How does a binder grip a helical surface where greasy and charged side chains sit side by side? Our target, an Hpt domain-containing protein from Clostridium scindens, offers leucines and aromatic rings among lysines, arginine and glutamate. Covering the nonpolar groups can pay, but stripping water from nearby charges has a cost.

Here is the target: MSVQEFYESIGVNYTDVLRRLGSEKFIEKYLKKMLDDGNYDILRQAVEKGDFPEAFRASHTLKGICLNLGLSTLSESSSMLTEELRDDPDGKKVRELFAKVEDDYKNITEGIRNILL

And here is the starting nanobody: QVQLQESGGGLVQAGGSLRLSCAASGITLSDKALAWYRQTPGKQRERIAIILIGGFIDYVDSVKGRFTISRDDAKNTMYLQMNSLIPEDTAVYYCNLIKLTPRGTKEFWGRGTQVTVSS

We number each chain sequentially, without an antibody numbering scheme. Every structure and change in binding we discuss comes from prediction, with nothing measured at the bench.

At the outset, the binder's CDR2 lies across target L21, F26, Y30, K33, G64, L67 and N68. CDR3 reaches target R20, L67, S75 and E76, while framework R47 hydrogen-bonds to the backbone of target R20 and L21. Each variant is built on, and compared with, the best so far, which we call the working design.

## Variant 1: A33M

We begin with A33M in CDR1, where the binder's alanine makes no lasting contact with the target. With this mutation, the modelled complex seems more tightly bound.

The methionine now rests against target R20. An arginine has a hydrocarbon stem beneath its charged tip, and a long, flexible, nonpolar side chain probably covers a surface that alanine cannot reach. A33M joins the working design.

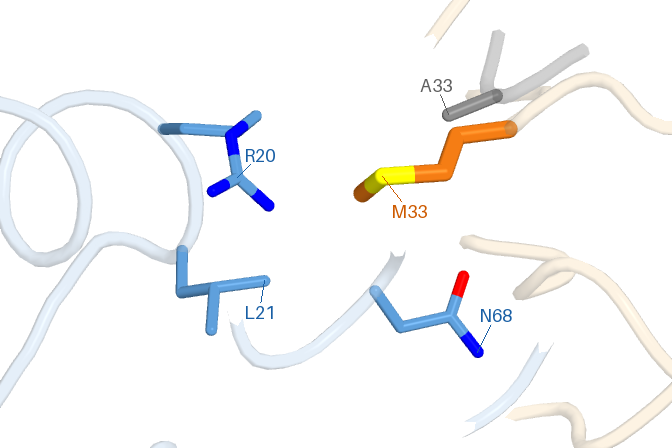
A33M beside target R20, L21 and N68, with the old side chain in gray, the new one in orange and target residues in blue. Only one of the repeated predictions is pictured each time, with dashes for its possible hydrogen bonds; the text goes by what most predictions agree on, which may be fewer bonds.

## Variant 2: L100A

L100A shortens a CDR3 leucine that touches target R20 and L67. By the model's reckoning, this variant is about as good a binder as the working design.

Alanine still meets L67 but lets go of R20. That contact seems dispensable, perhaps because binder M33 and I98 also lie against the arginine. With nothing gained, we keep leucine.

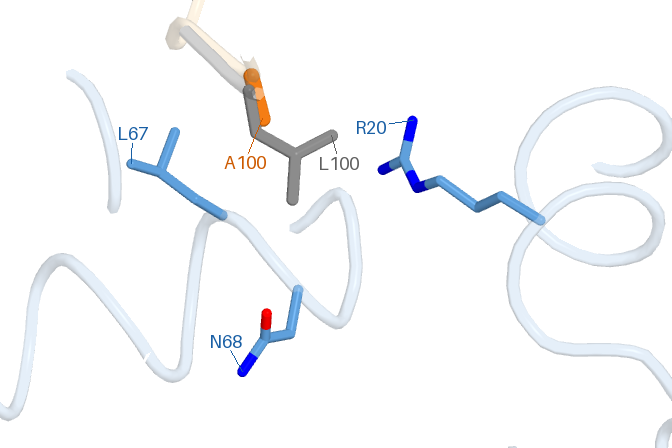
L100A with target R20, L67 and N68.

## Variant 3: D31E+D58E

D31E+D58E lengthens two acidic side chains. In CDR1, D31 hydrogen-bonds to target H60. In CDR2, D58 touches target F26, forms a salt bridge with K29 and hydrogen-bonds to Y30. The prediction: a better binder.

Both glutamates preserve those interactions, and E58 also nestles against Y30. Meanwhile, binder L52 leaves target N68, and binder F56 leaves target K33. The extra methylene at 58 may let the acid reach its partners while lying along the aromatic rings, though this variant cannot separate the two mutations. Both are carried forward.

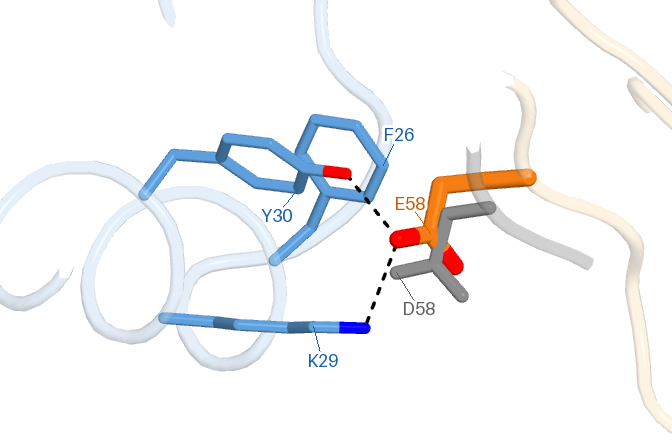
D58E with target F26, K29 and Y30.

## Variant 4: E58Q

E58Q swaps the acid for an amide of similar size, at the binder position that engages target F26, K29 and Y30. The model reads this as probably a worse binder.

Glutamine retains only F26. The salt bridge to K29 and the interactions with Y30 disappear, and new contacts from binder M33 to target N68 and binder F56 to target F26 do not compensate. Since the shape hardly changes, the negative charge is likely what matters. E58 stays.

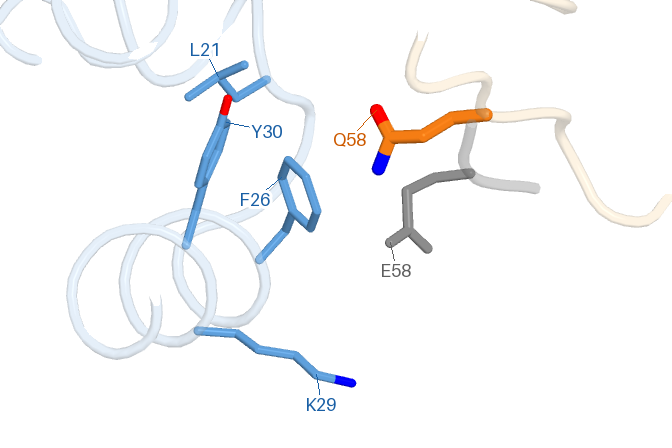
E58Q with target L21, F26, K29 and Y30.

## Variant 5: P102K

Next comes P102K, replacing a CDR3 proline that sits against target L67, S75 and E76. On evaluation, this variant is predicted to bind far more weakly than the working design.

We might expect lysine to pair with E76, yet it finds no stable partner, and binder R103 loses its own salt bridge to that glutamate. Farther away, binder E58 parts from target Y30, and binder K64 approaches the like-charged target K29. CDR2 regains contacts with target N68 and K33, to little avail. Proline probably supplies both a compact contact surface and a backbone constraint that shapes the loop, so we retain it.

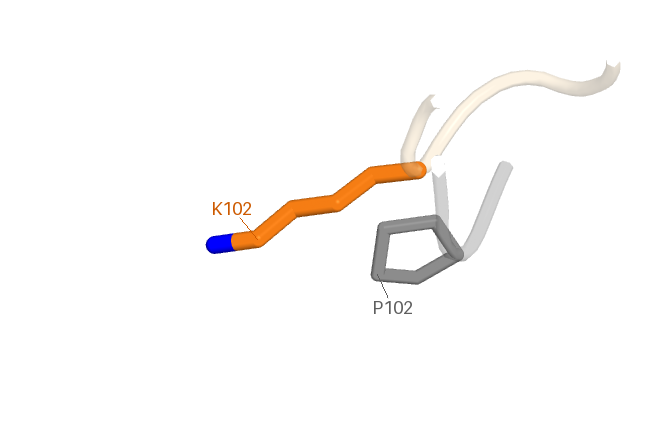
P102K, with the old binder laid onto the new pose and no target residue close enough to draw.

## Variant 6: E58D+L100I

E58D+L100I shortens the acid facing target F26, K29 and Y30, and moves the branch point of the leucine facing target R20 and L67. With this pair, the predicted complex seems more loosely bound.

D58 holds F26 and the K29 salt bridge but loses Y30, while I100 has the same partners as leucine. Elsewhere, CDR2 picks up target N68 and K33, but binder P102 slips off target S75 and E76, and binder R47 loses its hydrogen bond to the target R20 backbone. Either mutation could be behind this shift, and neither is kept.

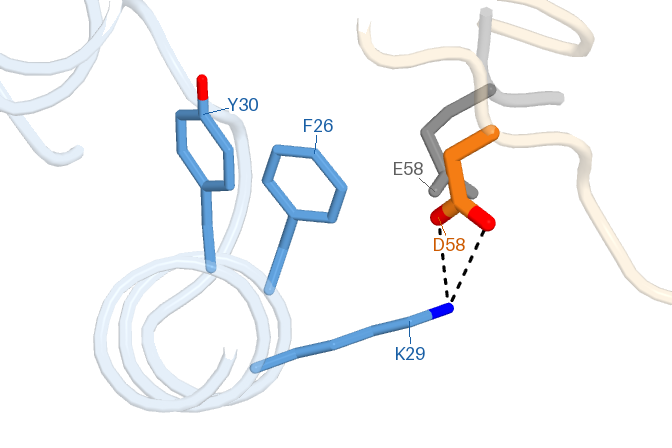
E58D with target F26, K29 and Y30.

## Variant 7: T105A

T105A trims a CDR3 threonine that only grazes target R20. The model expects this variant to bind about as well as the working design.

Alanine is just as peripheral. Binder L52 gains contact with target N68, and the P102 backbone hydrogen-bonds to target S72, while binder E58 loses Y30. The threonine apparently contributes little, and the Y30 interaction can evidently lapse without a net penalty. The working design is unchanged.

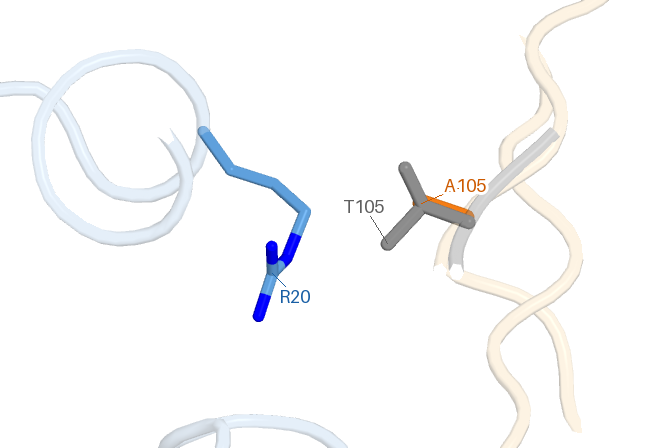
T105A with target R20.

## Variant 8: L100M+P102D

L100M+P102D alters the CDR3 leucine against target R20 and L67, together with the proline against target L67, S75 and E76. The computed outcome: a worse binder.

Methionine keeps the leucine's partners, and binder T105 moves closer to R20. Aspartate, however, makes no sustained contact, and the salt bridge from binder R103 to target E76 breaks again. The resemblance to P102K points toward losing proline as the cause, although we cannot clear methionine. We adopt neither.

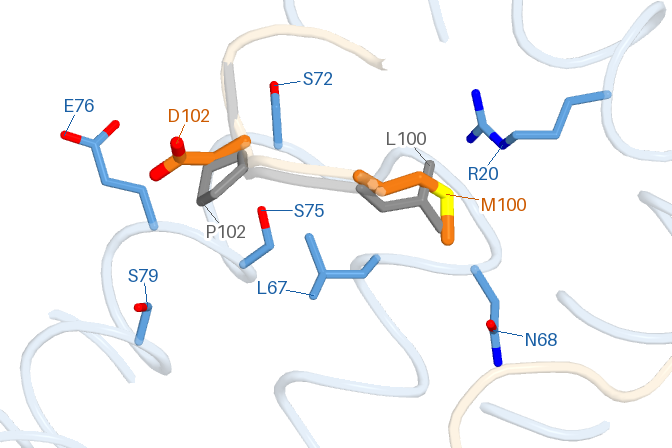
L100M+P102D with target R20, L67, N68, S72, S75, E76 and S79.

## Variant 9: L100I

Now we take L100I alone, again replacing the leucine that contacts target R20 and L67. According to the model, this is probably a worse binder.

Isoleucine touches the same residues, so its own contacts do not explain the result. Binder L52 gains target N68, but binder R103 loses its salt bridge with target E76. Because alanine is tolerated here, the trouble may be branching next to the backbone, which could distort the loop. This mutation might also account for the decline with E58D+L100I. Leucine remains.

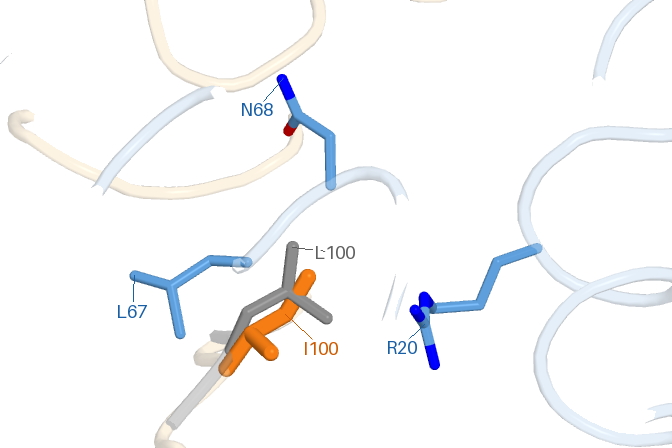
L100I with target R20, L67 and N68.

## Variant 10: F56D

F56D puts an acid in place of a CDR2 phenylalanine that, in the working design, merely brushes target Y30. When evaluated, this variant is predicted to bind more strongly.

Aspartate settles against Y30 and forms a salt bridge with target K33. The large ring seems to have been poorly used, whereas a small carboxylate complements the lysine. Binder D56 and E58 now face K33 and K29, which lie a helical turn apart. F56D enters the working design.

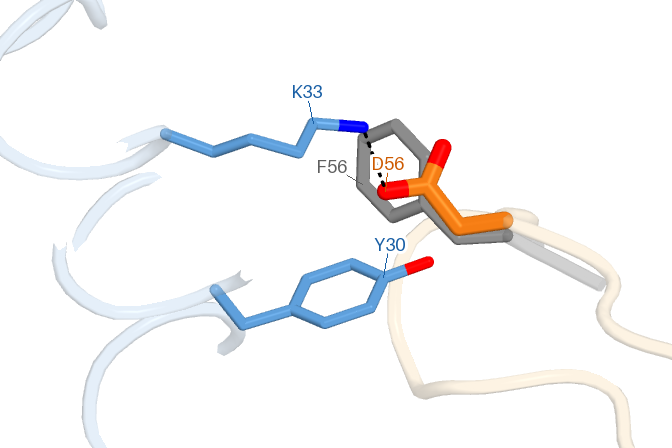
F56D with target Y30 and K33.

## Variant 11: T28S+K32N

T28S+K32N changes two CDR1 residues, neither in regular contact with the target. With these mutations, the modelled complex seems about as tightly bound as before.

Neither replacement engages the target, which likely explains the indifference. Binder M33 gains contact with target N68, and binder E31 loses a salt bridge that it makes with target K63 in the working design. We leave both mutations behind.

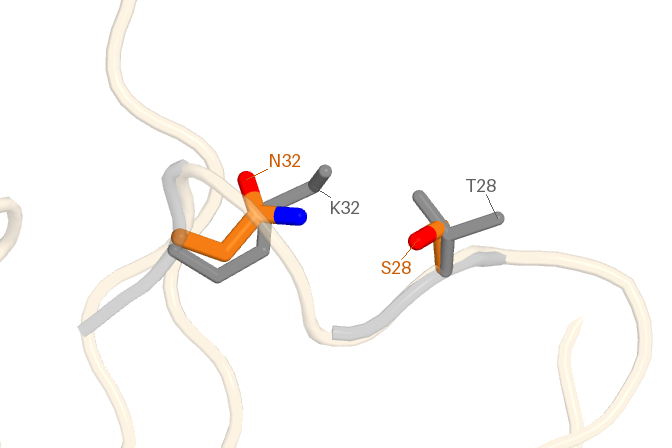
T28S+K32N, with no target residue near enough to be shown.

## Variant 12: E31D

E31D reverts the CDR1 glutamate that lies against target H60, hydrogen-bonds to it and pairs with K63. In the model's estimate, the variant roughly matches the working design as a binder.

Aspartate keeps only the hydrogen bond to H60, so the longer reach seems to add little. That hints that D58E drove the earlier gain from D31E+D58E, although the background has since changed. We stay with E31.

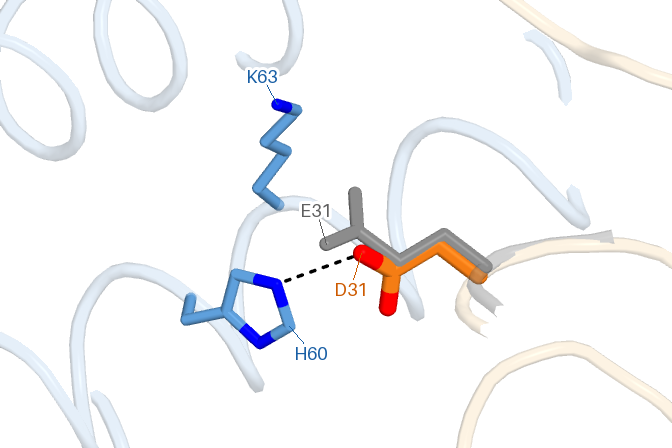
E31D with target H60 and K63.

## Variant 13: L29I+T101R

L29I+T101R combines a CDR1 leucine that has no consistent target contact with a CDR3 threonine that skims target L67. The prediction: essentially no change in binding.

I29 stays out of the interface, and R101 likewise only skims L67, so neither seems placed to contribute. Binder M33 reaches target N68 and the P102 backbone bonds to target S72, while the E31 salt bridge to target K63 lapses. The pair is not carried forward.

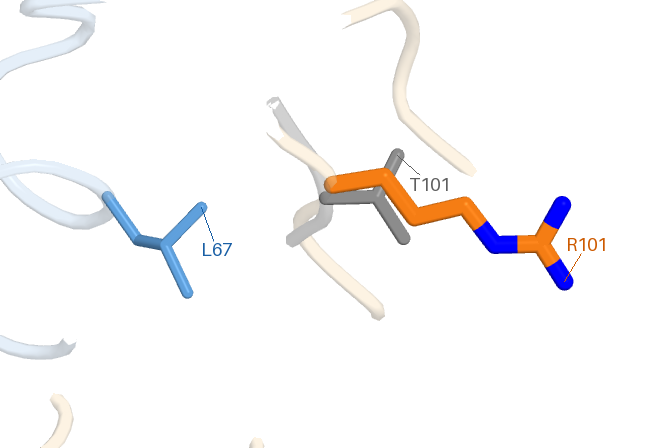
T101R with target L67.

## Variant 14: D56W+T105Q

D56W+T105Q replaces the aspartate that touches target Y30 and pairs with K33, along with the threonine at the fringe of target R20. The model marks this as probably a worse binder.

Tryptophan lies against Y30 and K33 but cannot form the salt bridge. New hydrogen bonds link Q105 to target R20 and the P102 backbone to target S72, while binder L52 loses target F26 and binder E31 loses target K63. Giving up the charge at 56 is the likeliest cause, given what F56D shows, though Q105 is never tested alone. The working design stands.

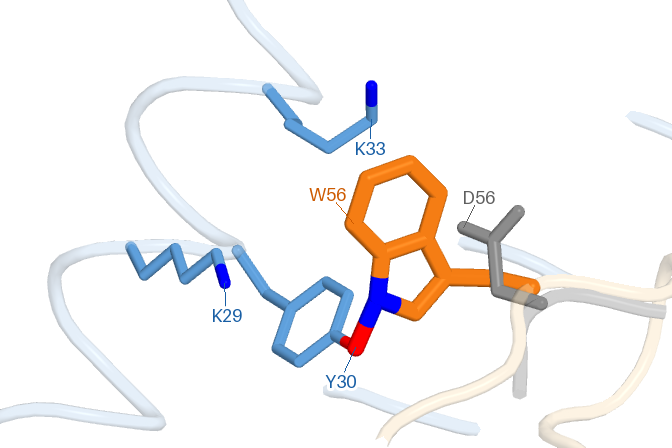
D56W with target K29, Y30 and K33.

## Variant 15: I57T

I57T changes a CDR2 isoleucine that has no persistent target contact. On evaluation, it is expected to bind about as strongly as the working design.

Threonine finds no partner either. Although flanked by the two acids, this side chain presumably points away from the target. We keep isoleucine.

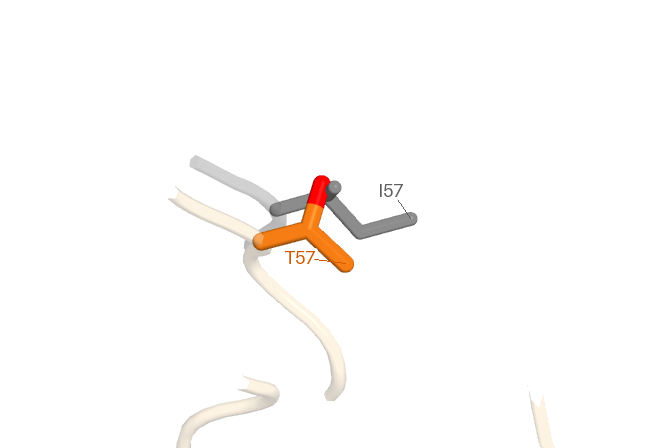
I57T, with no target residue within drawing distance.

## Variant 16: I98M

I98M replaces a CDR3 isoleucine that leans on target R20. With this mutation, the computed complex seems just about as tightly bound.

Methionine leans on R20 too, suggesting that either nonpolar side chain can provide this contact. I98 is retained.

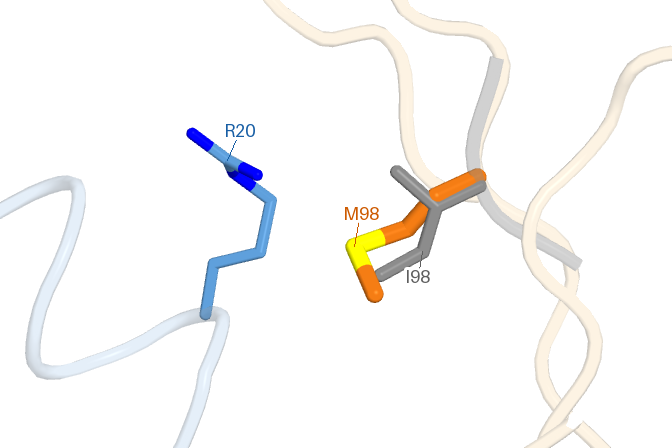
I98M with target R20.

## What this target wants

The best design overall carries D31E+A33M+F56D+D58E. It is predicted to bind far better than the starting nanobody, and the model is confident in its interface.

Here is its sequence: QVQLQESGGGLVQAGGSLRLSCAASGITLSEKMLAWYRQTPGKQRERIAIILIGGDIEYVDSVKGRFTISRDDAKNTMYLQMNSLIPEDTAVYYCNLIKLTPRGTKEFWGRGTQVTVSS

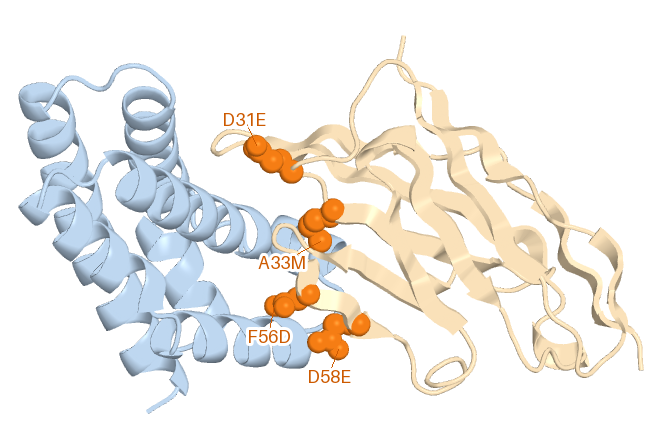
The final complex, with the target in pale blue, the binder in pale orange and side chains that differ from the start as orange spheres.

The predictions favor acids at binder positions 56 and 58, facing target K33 and K29: aspartate at 56 and, less certainly, glutamate over aspartate at 58. Around target R20, they favor methionine at binder 33, with either isoleucine or methionine at 98. They also favor proline at binder 102, against target L67, S75 and E76. Leucine or alanine serves at 100, and either acid at 31, beside target H60.

Binder L52 covers target F26 and Y30, I53 meets G64, L67 and N68, R47 bonds to the target backbone, and R103 pairs with E76. These belong to the modelled interface, but no variant tests their replacement.

The predictions argue against a neutral amide at 58, an aromatic ring at 56, isoleucine at 100 and a charged substitute for proline at 102, and they show little return from changing side chains that face no partner. They favor a binder that answers the target's lysines with acids, covers its nonpolar surfaces and preserves the shape of CDR3.